A tryptophan on a β-strand is the most distinctive residue of this site on bacterial acireductone dioxygenase, an enzyme of methionine salvage. The binder is a 91-residue minibinder. All structures and outcomes here are computed predictions, and none has been measured.

Target sequence: MITAYQHAIDKLVAEKGYQSWDVISLRADNPQKEALRAKFLNEHTHGEDEVRFFVEGAGLFCLHIGDQVYQVLCEKNDLISVPAGTPHWFDMGSEPNFTAIRIFDNPEGWVAQFTGDAIADAYPRLL

Starting binder sequence: LYRIIRRSRNRLVLQVFDDYGRKLLVVLFRDRNGRITAYLYYPDGSYDPAEVVQRRGYVLVFARMIDFFGLETYRVYNVPLRYFSDDDHNQ

Predicted structure:
Amino acid sequence: MITAYQHAIDKLVAEKGYQSWDVISLRADNPQKEALRAKFLNEHTHGEDEVRFFVEGAGLFCLHIGDQVYQVLCEKNDLISVPAGTPHWFDMGSEPNFTAIRIFDNPEGWVAQFTGDAIADAYPRLL
Amino acid sequence: LYRIIRRSRNRLVLQVFDDYGRKLLVVLFRDRNGRITAYLYYPDGSYDPAEVVQRRGYVLVFARMIDFFGLETYRVYNVPLRYFSDDDHNQ
Repeated sequence: MITAYQHAIDKLVAEKGYQSWDVISLRADNPQKEALRAKFLNEHTHGEDEVRFFVEGAGLFCLHIGDQVYQVLCEKNDLISVPAGTPHWFDMGSEPNFTAIRIFDNPEGWVAQFTGDAIADAYPRLL
Repeated sequence: LYRIIRRSRNRLVLQVFDDYGRKLLVVLFRDRNGRITAYLYYPDGSYDPAEVVQRRGYVLVFARMIDFFGLETYRVYNVPLRYFSDDDHNQ
């Protein structure tokens, strides 16, 4: 785990030269998992591209593009890029299990803007 | 990104922002053996130690933060060792 994690970081530094990023993880034993899931299910946008690289586990990205929603299951070694301004949400599942790297082009632009749209309620949940 | 707001041979002070727009400081110290330690300072003056992984030519500083949704994360800063410069500001 640590070795695979370090390799992913080294690759990011060597190939892209990123100056900062986040490492985020959540497991099913986290007592806040239900509250966190509810927050991540809120449709939102960012002022910068959101790039996520999954180093362990899985999660479901839902991208609201035009009149359509694209549900993308991300697993270990998957990289997803959500363009700036794209409404989206993330469903970690009822038993969350993931570790991902959030990659910044401009860290100051990562504040989420909630759309207030309840559209995520109309789509199937990850189990 | 971070912005260097103070630099010397043995100390760096970096201005960073959390997901809430709050201004924080990452302070790095280099000892006589070249070992780097780091701390994350909050606006109220309190601080926590930050883990450091030292590589050839740079360090990675792991700052524990809370993301916009309330989830604990580690914000990682890539800091080249050349930023510790002798530019007339000795401690």

At the start, the binder strand ending at N78 pairs with target residues Q19 to V23, which include that tryptophan, W21. Each variant makes one edit to the template, meaning the best binder so far.

Would V76->T be considered an affinity-maturing change?

Prediction: No, it erodes affinity. Binder V76 forms a backbone hydrogen bond with target W21 and packs against it. Threonine is similar in shape, yet the variant cannot be placed reliably on the target, suggesting that a hydroxyl is a poor substitute for a methyl beside the indole ring.

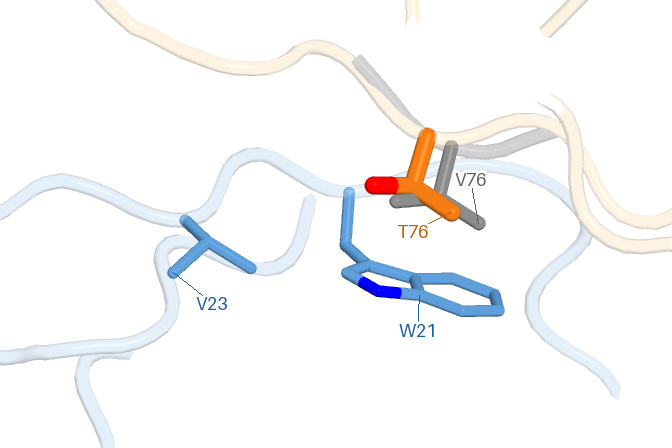
V76->T, with the old side chain in gray, the new one in orange and target W21 and V23 in blue. Only one of the repeated predictions is pictured each time, with dashes for its possible hydrogen bonds; the discussion ignores those that don't recur across predictions.

If G70->V were made, would you call the result a stronger or weaker binder?

Prediction: Much weaker. Binder G70 only grazes target L36, and with valine no dependable binding mode emerges. So slight a contact does not explain the loss; glycine may permit a backbone shape at the start of the strand that valine resists.

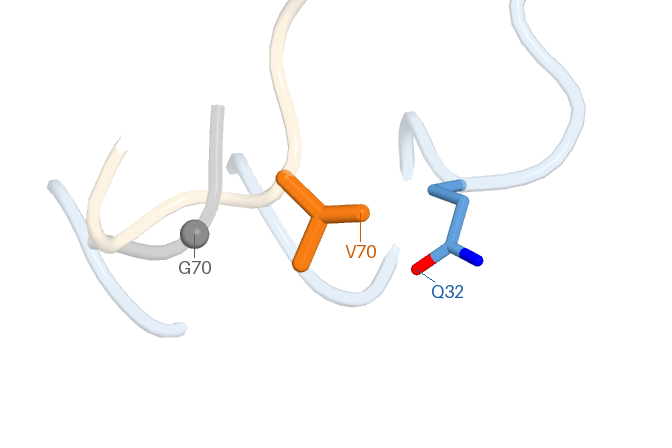
G70->V near target Q32.

Does N78->D bring about stronger binding than that of the template?

Prediction: No, binding weakens. Aspartate keeps the backbone hydrogen bond to target Q19, but its packing moves from Q19 to W21. A negative charge probably suits these surroundings less than a neutral amide does.

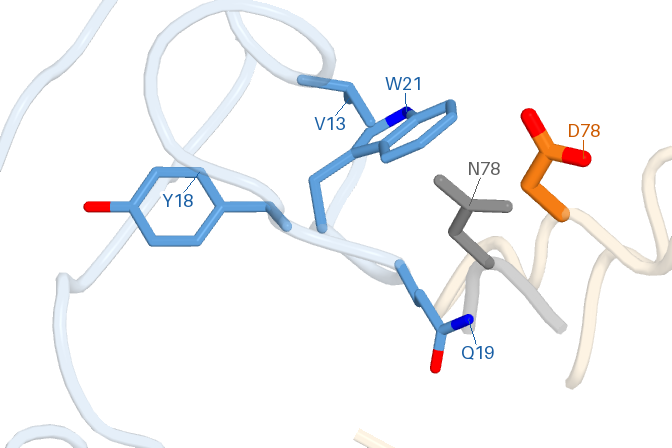
N78->D with target V13, Y18, Q19 and W21.

Consider V76->D. Does it raise, lower, or preserve binding to the target?

Prediction: It lowers binding sharply. Valine's contact with target W21 gives way to an uncertain placement of the whole binder. Burying a charge generally costs more than burying a hydroxyl, which may be why aspartate fares worse than threonine.

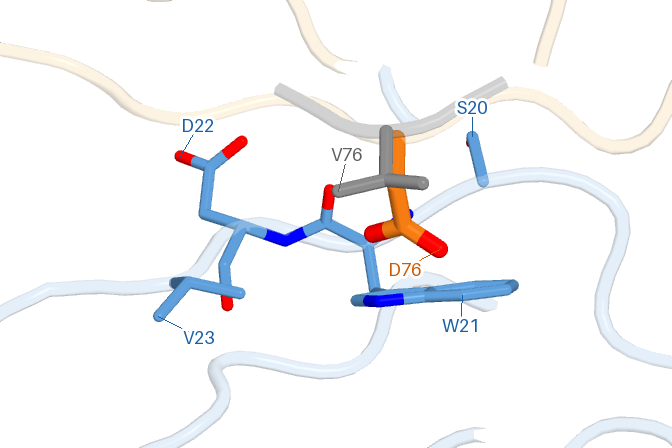
V76->D laid onto the template's pose, with target S20, W21, D22 and V23.

Claim: the R75->I variant and the template bind the target about equally. True or false?

Prediction: False; the variant binds far worse. Binder R75 forms a salt bridge with target D22 and lies against F104, despite the like charge of target R102 nearby. Isoleucine yields no convincing complex, plausibly because it cannot supply that bridge.

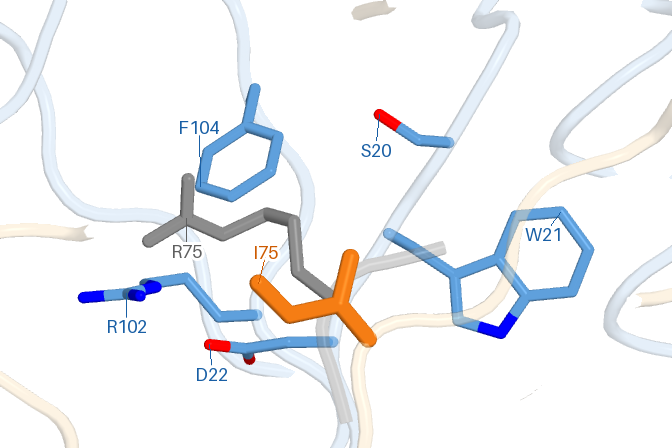
R75->I with target D22, R102 and F104.

Would L60->V count as an affinity-maturing change?

Prediction: No, it erodes affinity severely. Binder L60 reaches target W21 from a second strand, and with valine the binder finds no settled position. Both residues are hydrophobic, so leucine's extra reach seems to matter.

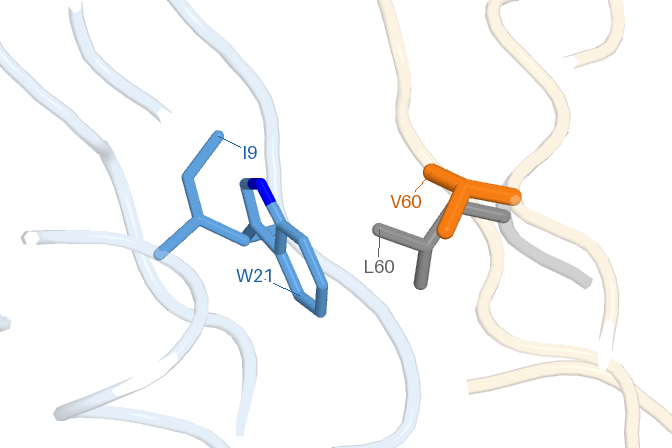
L60->V with target I9 and W21.

If F69->N were made, would the binder be stronger or weaker?

Prediction: Much weaker. Binder F69 extends from a loop to target K39, F40, H44 and F114. A small polar amide probably cannot cover this largely aromatic patch, and the docking becomes unreliable.

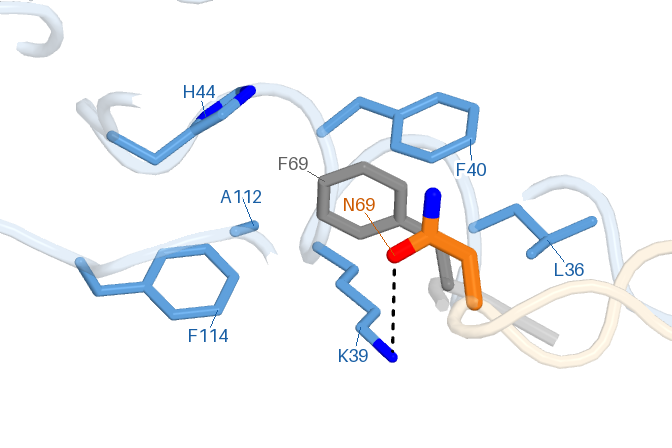
F69->N among target K39, F40, H44 and F114.

Does F69->E bring about stronger binding than the template's?

Prediction: No, binding weakens greatly. Glutamate could in principle pair with target K39, but no credible bound arrangement appears. Both polar replacements point to a need for the ring's hydrophobic bulk.

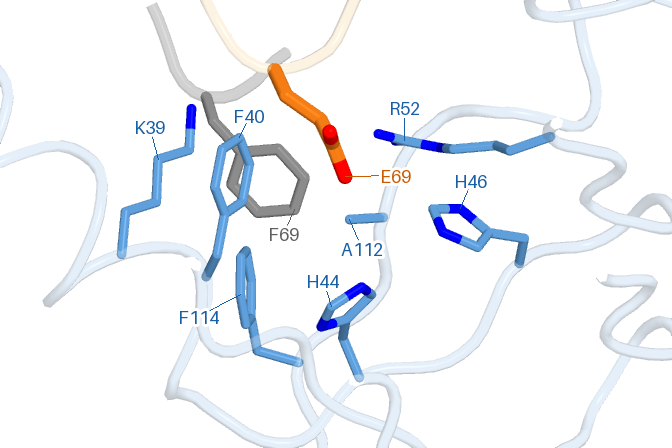
F69->E with target K39, F40, H44 and R52.

Consider Y74->K. Does it raise, lower, or preserve binding?

Prediction: It raises binding, and this variant becomes the template. Binder Y74 has a backbone hydrogen bond with target V23, whereas lysine only brushes W21 and D22. The binder shifts: its F17 gains contact with target G109, its D67 with I24 and its F68 with F40. Meanwhile binder F68 leaves target A112 and F114, and binder F69 leaves K39. The benefit probably comes from this reseating, since lysine itself touches so little.

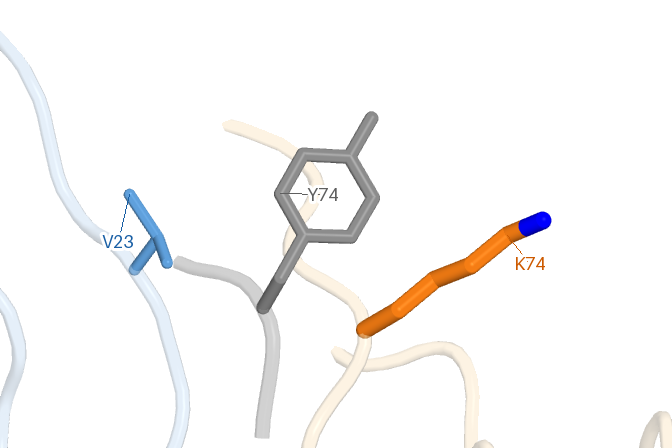
Y74->K beside target V23.

Claim: the L1->Y variant and the template bind about equally. True or false?

Prediction: False; the variant binds far worse. Binder L1 nestles against target Q19, D105 and P107, with a backbone hydrogen bond to N106. Tyrosine keeps P107 and gains a backbone hydrogen bond to S20. The binder moves, perhaps to accommodate the ring, and its losses include the salt bridge from its R3 to target E108.

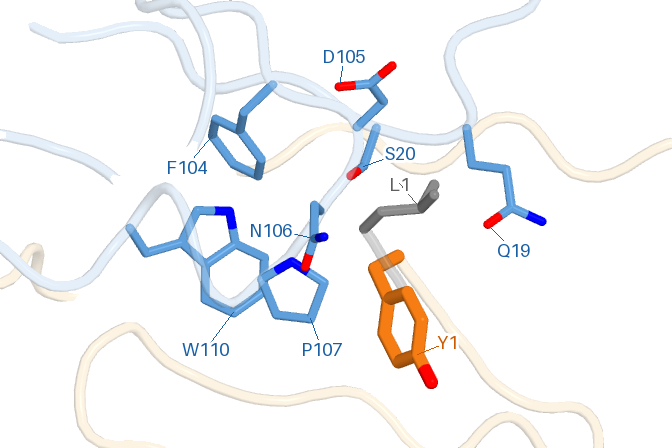
L1->Y with target Q19, S20, N106 and P107.

Would L71->A be considered an affinity-maturing change?

Prediction: No, it erodes affinity. In this template binder L71 skims target S25, L26 and N30, while alanine makes no lasting contact. Binder F17 also loses target G109. Leucine may help position the strand, though such light contacts explain little.

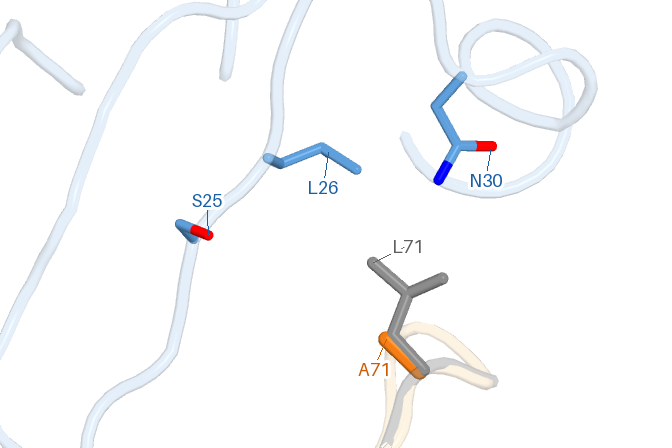
L71->A near target S25, L26 and N30.

If R75->L were made, would you expect a stronger or weaker binder?

Prediction: Much weaker. Binder R75 still pairs with target D22 in the template, and leucine leaves the complex poorly defined. As with isoleucine, hydrophobic bulk apparently cannot replace the long, positive side chain.

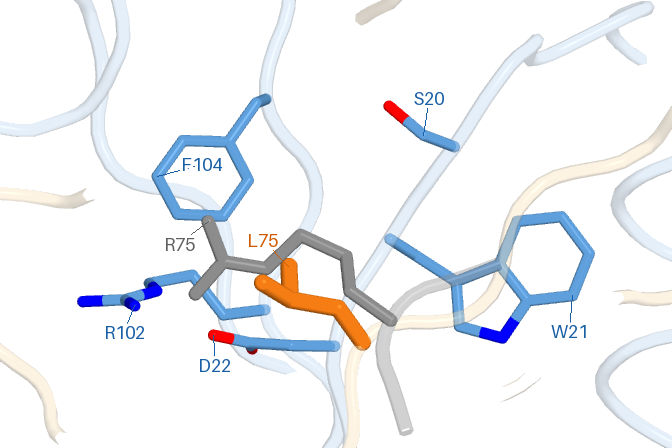
R75->L with target D22, R102 and F104.

Does F68->W bring about stronger binding than that of the template?

Prediction: No; binding roughly matches the template's, and the edit is not kept. Tryptophan preserves this loop position's packing against target F40 and W110 and adds H46. There seems to be room for a larger ring, but little to gain from it.

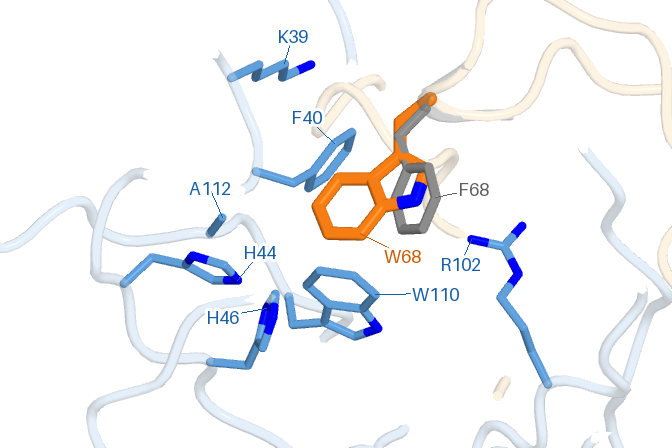
F68->W among target F40, H46 and W110.

Consider F68->E. Does it raise, lower, or preserve binding to the target?

Prediction: It raises binding, and the edit joins Y74->K in the template. Glutamate gives up target W110 but stays against F40 and forms salt bridges with R52 and R102. Binder T73 also gains packing and a hydrogen bond with target D22. The likely advantage is that a carboxylate complements the target's arginines better than either aromatic ring does.

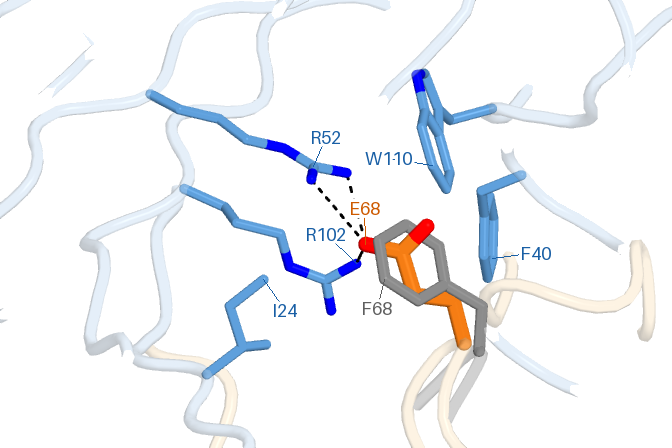
F68->E with target F40, R52, R102 and W110.

Claim: the T73->W variant and the template bind about equally. True or false?

Prediction: False; the variant binds far worse. Binder T73 hydrogen-bonds to target D22 and the backbone of V23. Tryptophan retains D22 and reaches I24, but drops the V23 bond. Despite new contacts elsewhere, binder D67 loses target I24 and binder E68 loses F40, suggesting that the bulky ring displaces its neighbours.

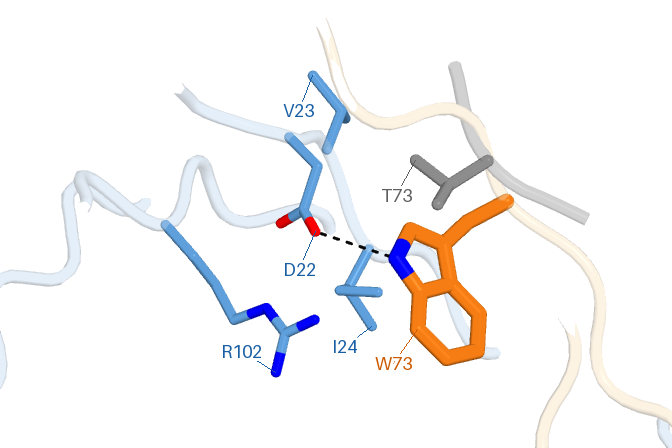
T73->W with target D22, V23 and I24.

Would L1->M count as an affinity-maturing change?

Prediction: No, affinity stays about flat, so leucine remains. Methionine keeps the contacts with target Q19, D105 and N106, adding P107 and a backbone hydrogen bond to S20. A flexible, leucine-sized chain appears to fit where tyrosine's ring does not.

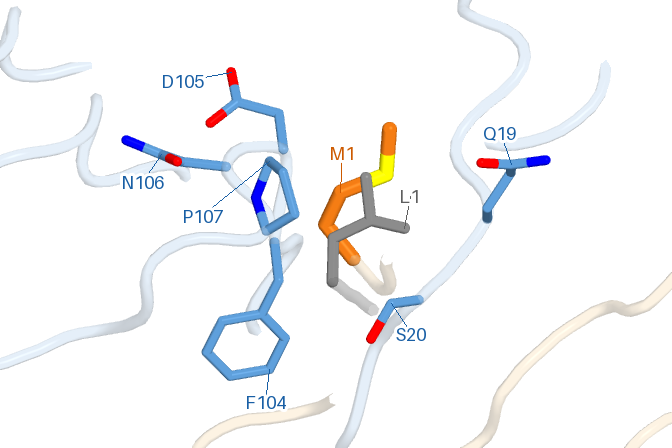
L1->M with target Q19, S20, D105, N106 and P107.

If N78->L were made, would you call the result stronger or weaker?

Prediction: Much weaker. Binder N78 pairs with the backbone of target Q19 and rests against Q19 and W21; with leucine, no trustworthy placement is found. Since aspartate also loses ground, this position seems to favor a side chain that is polar but uncharged.

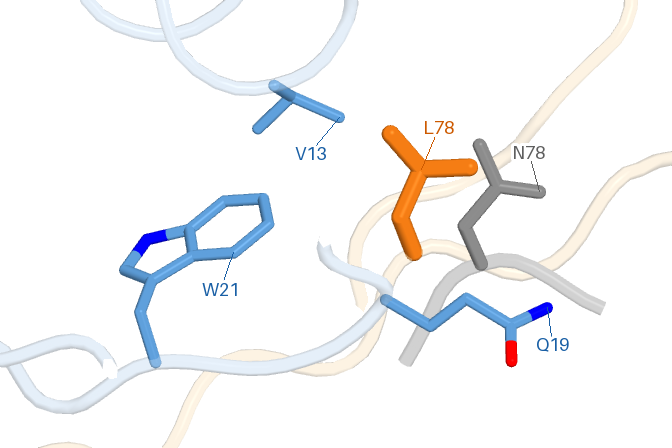
N78->L with target V13, Q19 and W21.

Does F17->R bring about stronger binding than the template's?

Prediction: No; binding is comparable, and phenylalanine stays. Arginine lies against target E108 and G109 as the ring does, adding a salt bridge to E108 and a hydrogen bond to its backbone. The cost of pulling water away from the charges may cancel these gains.

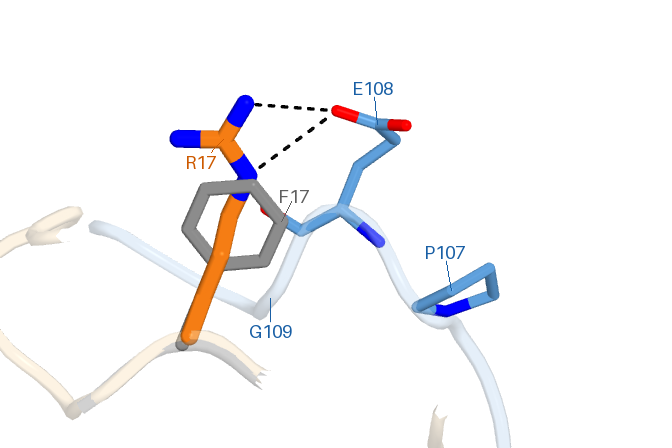
F17->R beside target P107, E108 and G109.

Consider D19->W. Does it raise, lower, or preserve binding?

Prediction: It lowers binding sharply. Binder D19, in a loop, forms a salt bridge with target R102 and touches W110. Tryptophan instead packs against target R102 and F104, while binder D67 and E68 lose their packing on I24 and F40. Lost charge and added bulk may both contribute.

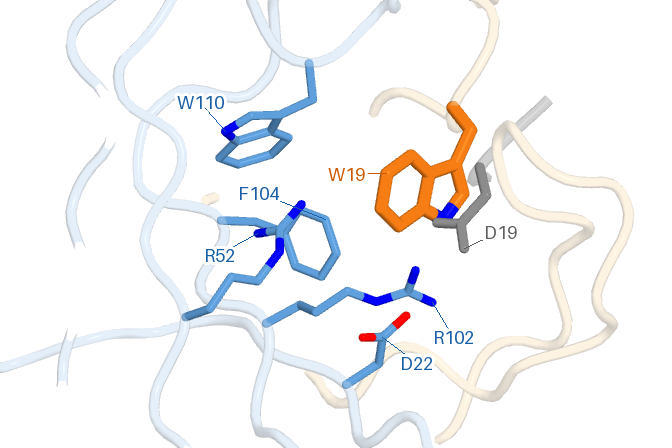
D19->W with target R102, F104 and W110.

The best design overall carries Y74->K and F68->E. It is predicted to bind far better than the starting design, through a confidently modelled interface.

Final binder sequence: LYRIIRRSRNRLVLQVFDDYGRKLLVVLFRDRNGRITAYLYYPDGSYDPAEVVQRRGYVLVFARMIDEFGLETKRVYNVPLRYFSDDDHNQ

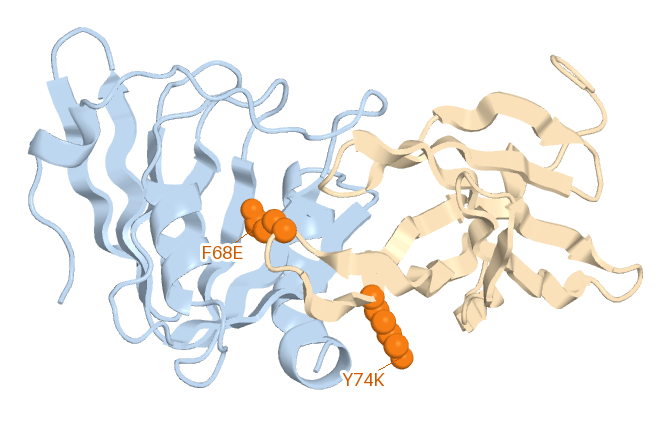
The final complex, with the target in pale blue, the binder in pale orange and the changed side chains, E68 and K74, as orange spheres.

What does this target want from a binder?

The predictions favor a binder strand that pairs through V76 and N78 with the backbone of target W21 and Q19. Around target W21 they favor nonpolar valine at binder position 76, leucine's reach at 60 and a neutral amide at 78. Binder F69 supplies hydrophobic bulk, finally resting among target I24, L26, L36, F40 and F98.

They also favor matched polar groups: binder R75 and the small hydroxyl-bearing T73 meet target D22, binder E68 meets target R52 and R102, and binder D19 also meets R102. Lysine is preferred to tyrosine at binder position 74, apparently for how the binder sits. Binder position 1 accepts leucine or methionine, and position 17 phenylalanine or arginine.

In the binder, the predictions argue against polar residues at 69 or 76, hydrophobic replacements at 75, aspartate or leucine at 78, shorter side chains at 60 or 71, valine in place of G70, and large rings at 1, 19 or 73.